Biochemist: Our target is a response regulatory domain-containing protein from Bacteroidota, and the binder is an antibody Fv, a VH paired with a VL. Response regulators are bacterial signalling proteins, typically switched by phosphorylation. Residue numbers simply run along each chain as shown.
Target sequence: MSIVQIIRVALIDDHDLLRGELCKCLESFGFQTIFEAENGKVALAKMEKCDTMPDVCILDVNMPVMNGIETAKFIKEKYPMIKILGFSINDDESDVLRMLQSGIDGYILKGADPDELKAALHVLYNGGRYFSPGVKEMAEQYFRDVH
Starting design, VH and VL: VH: EVQLVQSGAEVKKPGASVKVSCKASGYTFTSKNMYWVRQAPGQGLEWIGEIQPYNGKANFNEKFKSRATLTVDTSTSTAYLELSSLRSEDTAVYYCARGFGLSYWGQGTLVTVSS VL: DIQMTQSPSSLSASVGDRVTITCKASQNINFLLAWFQQKPGKAPKGLIYSADELASGVPSRFSGSGSGTDFTLTISSLQPEDFATYYCQQYLPSPWTFGQGTKVEIK
How does this design sit on the target?

Structural biologist: First, a caution: the poses and the rankings we discuss are all computed, and no affinity here has been measured. In the model, the Fv covers two target helices and the loops beside them. VH F100 lies across the target's L44, E48, F74 and Y79, while VH Y54 covers P80 and M81. VH E50 pairs with K78. On the other chain, VL L32 and Y91 rest on F74, VL D52 pairs with K41, and VL E53 pairs with K49. So the surface is greasy in the middle, with lysines around it.

Biochemist: Take VH N33→G + VH Q52→Y + VL N30→I. VH N33 hydrogen-bonds to the backbone of K78, VH Q52 does the same to E77 and also touches P80, and VL N30 only grazes E70. Can this trio be regarded as beneficial for engagement of the target?

Structural biologist: No, it is predicted to be detrimental, so the current lead stays the starting design. VH Y52 keeps the hydrogen bond to E77 and adds K78 to its contact with P80, and VL W96 now reaches K78 as well. VL I30 still only grazes the target. VH G33, though, touches nothing steadily. Losing that polar side chain may cost more than the tyrosine brings, but the three swaps can't be separated.

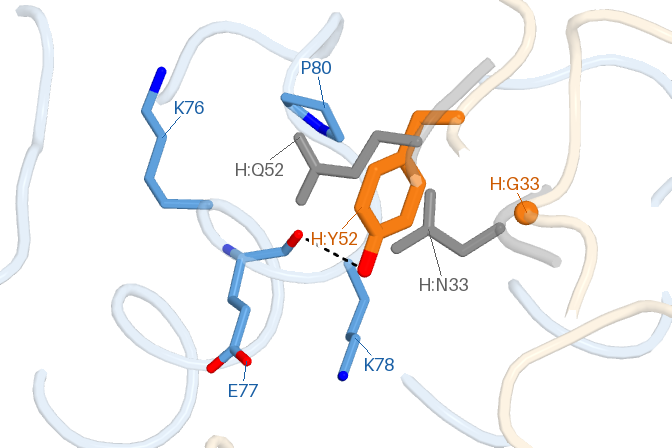
VH Q52→Y and VH N33→G near the target's K76, E77, K78 and P80, with old side chains in gray, new ones in orange and target residues in blue. Each close-up shows one of several predicted models, with close polar atoms joined by dashes; the text counts only contacts that most of the models share.

Biochemist: Now VH K32→G + VH N33→V, both in CDR-H1. K32 lies against E48 and Y79 and hydrogen-bonds to the backbone of C50; N33 has its K78 contacts. Quick question: does the pair make the binder bind the target better?

Structural biologist: No, it is predicted to bind much worse, and neither swap is kept. The model doesn't settle on a dependable pose, so there are no new contacts to read. A likely reason is that glycine and valine can't make the side-chain hydrogen bonds that lysine and asparagine made.

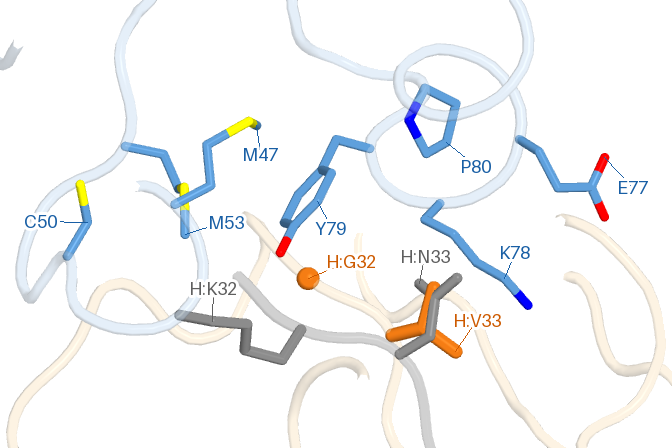
VH K32→G and VH N33→V beside the target's M47, C50, M53, E77, K78, Y79 and P80.

Biochemist: Next, VH R98→Y + VL L32→G + VL S50→N. R98 brushes E48, L32 rests on F74, and S50 brushes K41. Is this a neutral change as far as binding goes?

Structural biologist: No, the prediction is strongly detrimental, and the current lead is still the starting design. Again the variant has no trustworthy pose. Glycine at VL 32 takes away the greasy side chain facing F74, which probably hurts, though the other two swaps could share the blame.

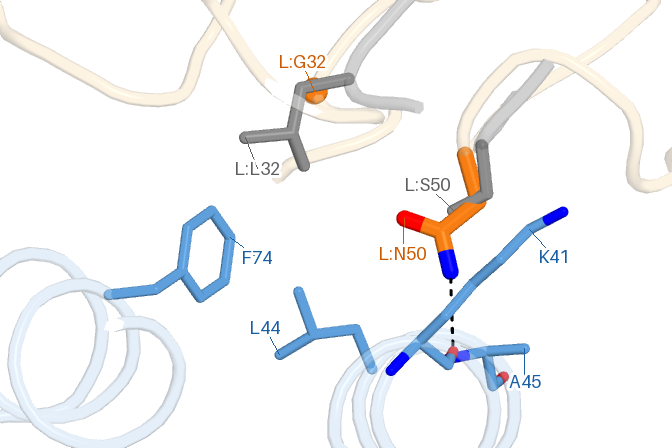
VL S50→N and VL L32→G near the target's K41, A45, L44 and F74.

Biochemist: True or false: VH E50→Q + VL N30→V + VL E53→V would boost the binder's affinity for the target. E50 pairs with K78, E53 pairs with K49 and covers A45, and N30 barely meets E70.

Structural biologist: False; affinity is predicted to go down, and by a lot. All three are dropped. No reliable pose comes out, but the swaps remove two negative charges that faced lysines, which is a plausible cause. The step can't say which charge matters more.

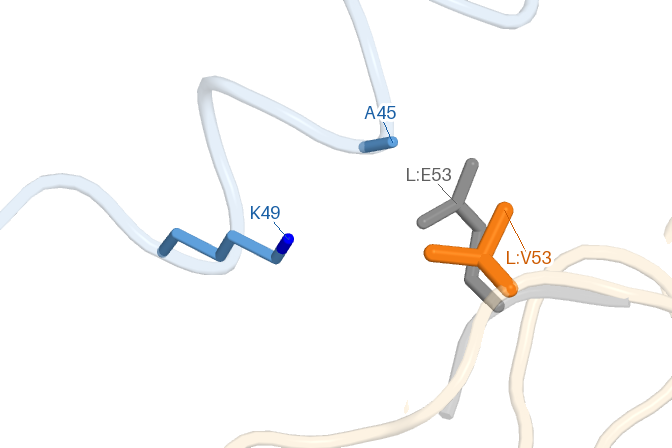
VL E53→V near the target's A45 and K49.

Biochemist: Consider VH S31→D + VH K32→H + VH F100→P. S31 skims M53, Y79 and M81; K32 and F100 have the contacts you described at the start. Can this set be regarded as beneficial?

Structural biologist: No, the prediction is heavily detrimental, and the starting design remains the current lead. The model can't place this variant with confidence, so the contacts don't tell us why, or which of the three swaps is responsible.

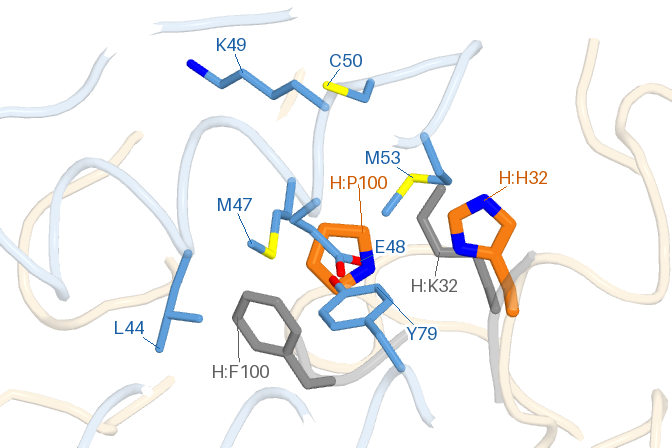
VH F100→P and VH K32→H laid onto the earlier design's pose, near the target's L44, M47, E48, K49, C50, M53 and Y79.

Biochemist: Then VH F100→P + VH S103→T, both in CDR-H3. F100 covers L44, E48, F74 and Y79, while S103 has no steady contact. Does this pair make the binder bind better?

Structural biologist: Yes, binding is predicted to go up, and both swaps join the current lead. P100 now meets F74, K78 and Y79, and T103 reaches E48. VH K32 hydrogen-bonds to the backbones of M47 and E48, while VH N33 shifts its hydrogen bond from K78 to the backbone of E77. VL E53 loses its pairing with K49. Threonine's extra bulk may help it touch E48, but the pair can't be split. It does show that F100→P is tolerable in this company.

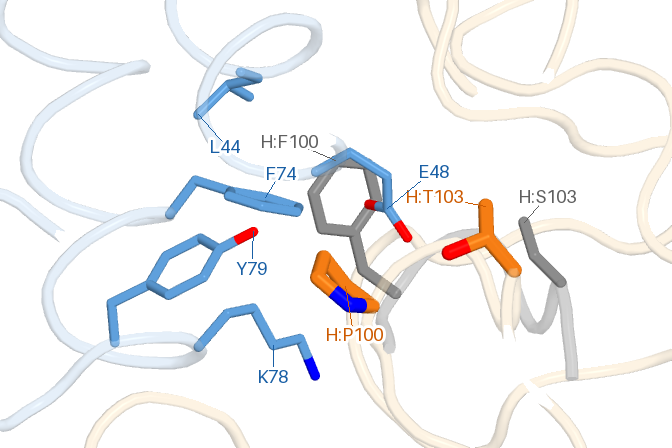
VH F100→P and VH S103→T near the target's L44, E48, F74, K78 and Y79.

Biochemist: On that lead, VH Q52→E + VH R98→I. Q52 hydrogen-bonds to the backbone of E77 and touches P80, and R98 now pairs with D51. Is this neutral for binding?

Structural biologist: No, it is predicted to be detrimental, and badly so. The current lead keeps Q52 and R98. There is no dependable pose to inspect. Charge offers a likely reason: E52 brings a negative charge close to E77, and isoleucine can't pair with D51. Either could be the larger problem.

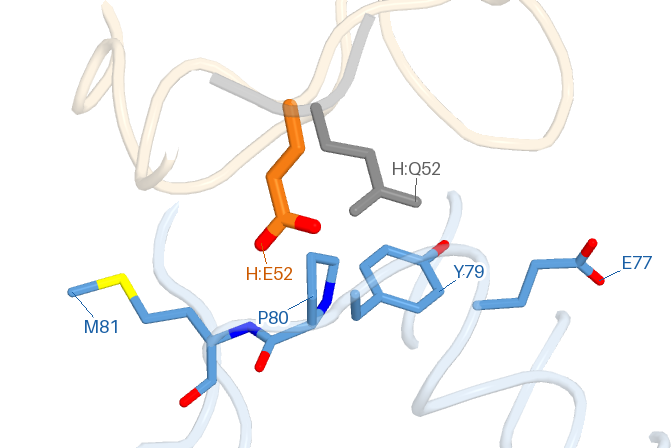
VH Q52→E laid onto the earlier design's pose, near the target's E77, Y79, P80 and M81.

Biochemist: Here is a single swap, VH Y54→F in CDR-H2. Y54 sits on P80 and M81. True or false: it would boost the binder's affinity for the target.

Structural biologist: True, affinity is predicted to go up, and F54 is carried forward. F54 holds the same two residues. The other changes lie elsewhere: VH L102 gains a backbone hydrogen bond to E48 and packs against it, VH K32 trades its hydrogen bonds for packing on E48, and VH P100 lets go of Y79. The contacts at position 54 itself don't explain the gain.

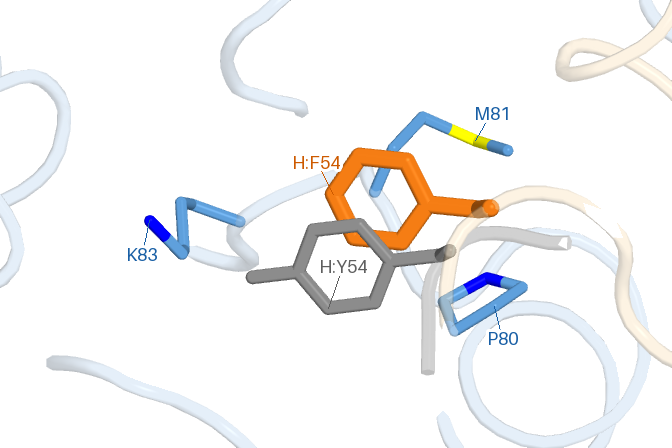
VH Y54→F near the target's P80, M81 and K83.

Biochemist: What about VH Q52→H + VL L32→F + VL L92→Y? Q52 is as before, L32 lies on F74, and L92 has no steady contact. Can this be regarded as beneficial for engagement?

Structural biologist: Yes, it is predicted to be beneficial, and all three enter the current lead. H52 hydrogen-bonds to the backbone of K78 and stays on P80. F32 spreads over L44, M66 and F74. Y92 meets F74 and K78 and hydrogen-bonds to E77. VH K32 regains its hydrogen bond to the backbone of E48, and VH N55 now touches P80, though VL Y91 gives up F74. The added aromatic surface around F74 is a reasonable explanation, but the step doesn't rank the three swaps.

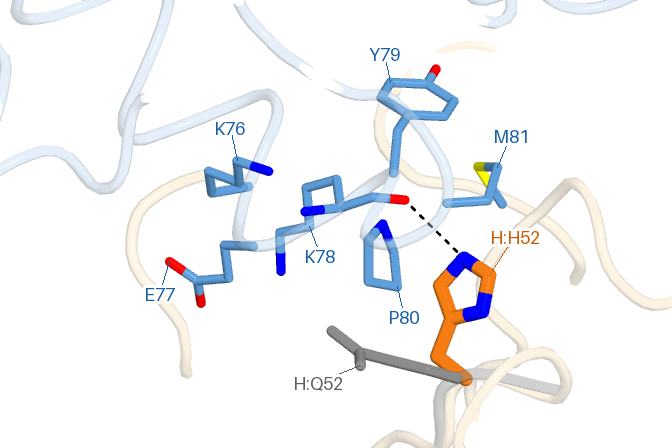
VH Q52→H near the target's K76, E77, K78, Y79, P80 and M81.

Biochemist: Now VH G99→L alone, in CDR-H3. G99 barely meets E48. Does it make the binder bind better?

Structural biologist: No, it is predicted to bind far worse, so G99 stays. L99 does pack on E48, but the neighbouring residues pay for it: G101 and L102 lose their backbone hydrogen bonds to E48, and P100 leaves F74. Leucine's bulk probably disturbs a loop that needs something small here.

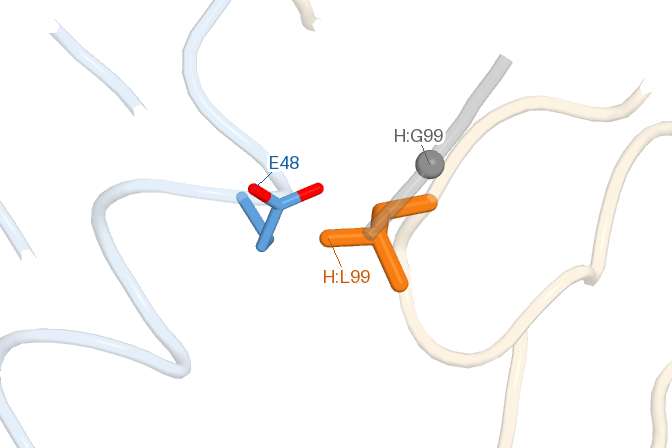
VH G99→L beside the target's E48.

Biochemist: And VH K32→F, also alone? K32 hydrogen-bonds to the backbones of M47 and E48. Is it a neutral change as far as binding goes?

Structural biologist: Yes, neutral by prediction, so the current lead keeps K32. F32 packs on E48, M53 and Y79 instead, and the backbone of VL L54 gains a hydrogen bond to K49. It looks like a fair trade of polar contacts for greasy ones.

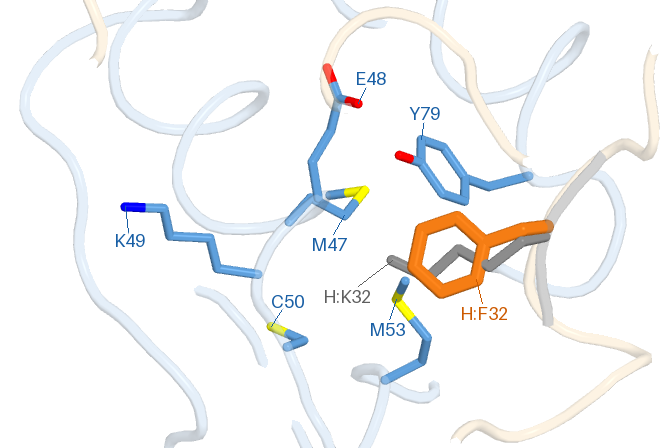
VH K32→F near the target's M47, E48, K49, C50, M53 and Y79.

Biochemist: True or false: VH S31→D + VH N55→P + VL N30→F would boost affinity. S31 sits on M53, N55 on P80, and N30 skims E70.

Structural biologist: False; affinity is predicted to go down sharply, and none of the three is kept. D31 stays on M53 and adds a hydrogen bond to its backbone, and F30 packs on E70. VL E53 even pairs with K41. But P55 only grazes M81, F54 lets go of P80, and H52 and L102 lose their hydrogen bonds to K78 and E48. That lost grip around P80 and K78 probably outweighs the gains, whichever swap causes it.

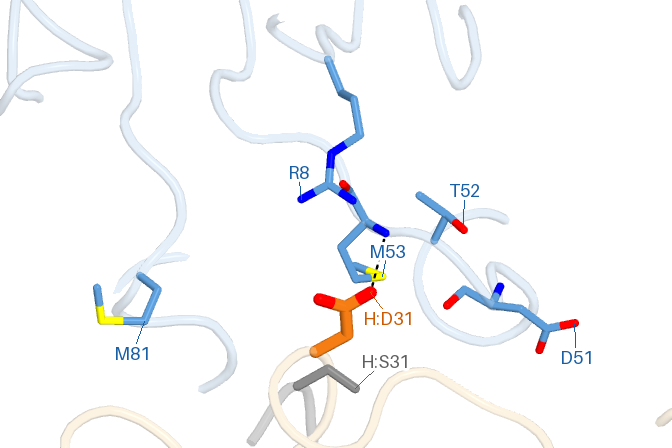
VH S31→D near the target's R8, D51, T52, M53 and M81.

Biochemist: Try VH F54→Y on the current lead, where F54 covers P80 and M81. Can it be regarded as beneficial?

Structural biologist: No, it is predicted to be inconsequential, and F54 stays. Y54 covers the same two residues. The added hydroxyl finds no listed partner, which fits a level result. The earlier gain from Y54→F came in a different background, so it needn't reverse here.

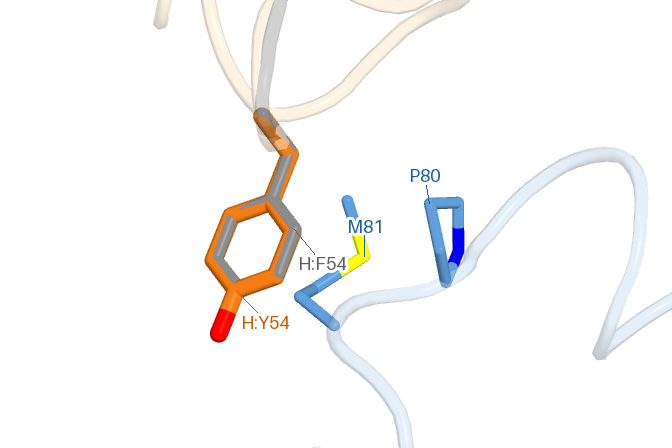
VH F54→Y near the target's P80 and M81.

Biochemist: And VH N33→A? In this lead, N33 barely touches K78. Does the swap improve binding?

Structural biologist: No, binding is predicted to stay about the same, and N33 is retained. A33 has no steady contact, and VH N55 loses its touch on P80. N33 was contributing little here, so there was probably little to lose.

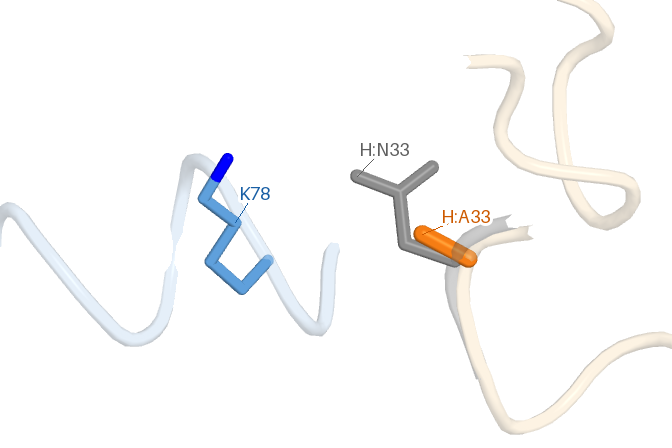
VH N33→A near the target's K78.

Biochemist: So which design stands as the overall best?

Structural biologist: The one carrying VH Q52→H, Y54→F, F100→P and S103→T, with VL L32→F and L92→Y. It is predicted to be far better than the starting design, with a confident modelled interface.
Final design, VH and VL: VH: EVQLVQSGAEVKKPGASVKVSCKASGYTFTSKNMYWVRQAPGQGLEWIGEIHPFNGKANFNEKFKSRATLTVDTSTSTAYLELSSLRSEDTAVYYCARGPGLTYWGQGTLVTVSS VL: DIQMTQSPSSLSASVGDRVTITCKASQNINFFLAWFQQKPGKAPKGLIYSADELASGVPSRFSGSGSGTDFTLTISSLQPEDFATYYCQQYYPSPWTFGQGTKVEIK

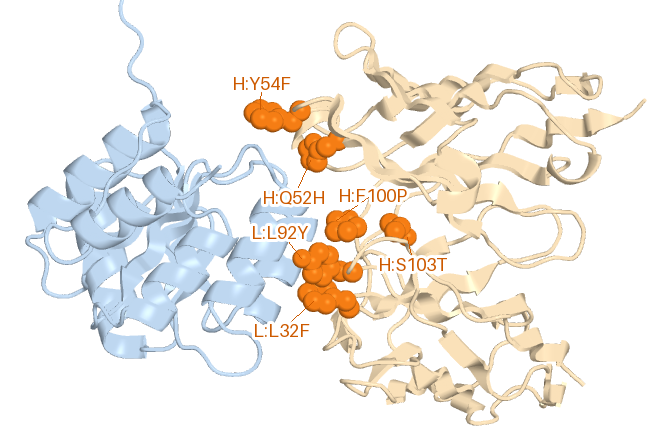
The whole final complex, with the target in pale blue, the binder in pale orange, and the side chains that differ from the start as orange spheres.

Biochemist: What does this target want from a binder?

Structural biologist: The predictions favor aromatic side chains over its greasy patches. VH 54 can be F or Y against P80 and M81. VL 32 and 92 do well as F and Y around F74, although those two arrived together with H52. At VH 52, a neutral side chain that hydrogen-bonds to the backbone near K78 looks suitable; glutamate appears only in a failing pair.

Biochemist: And the charges and the loops?

Structural biologist: Keep acids facing the lysines: VH E50 with K78 and VL D52 with K41. E50 was only changed in company and D52 never was, so that advice rests mostly on contacts. In CDR-H3, keep G99 small, the clearest warning we have because that swap was made alone. P100 and T103 suit the loop as a pair, leaving the backbones of G101 and L102 to hold E48.

Biochemist: Where is there freedom, and what should one avoid?

Structural biologist: In the final setting, VH 32 accepts K or F, and VH 33 accepts N or A. Be wary of glycine at VL 32, aspartate at VH 31 and proline at VH 55. Each appears only in steps predicted to be far worse, but always alongside other swaps, so those are suspicions rather than verdicts.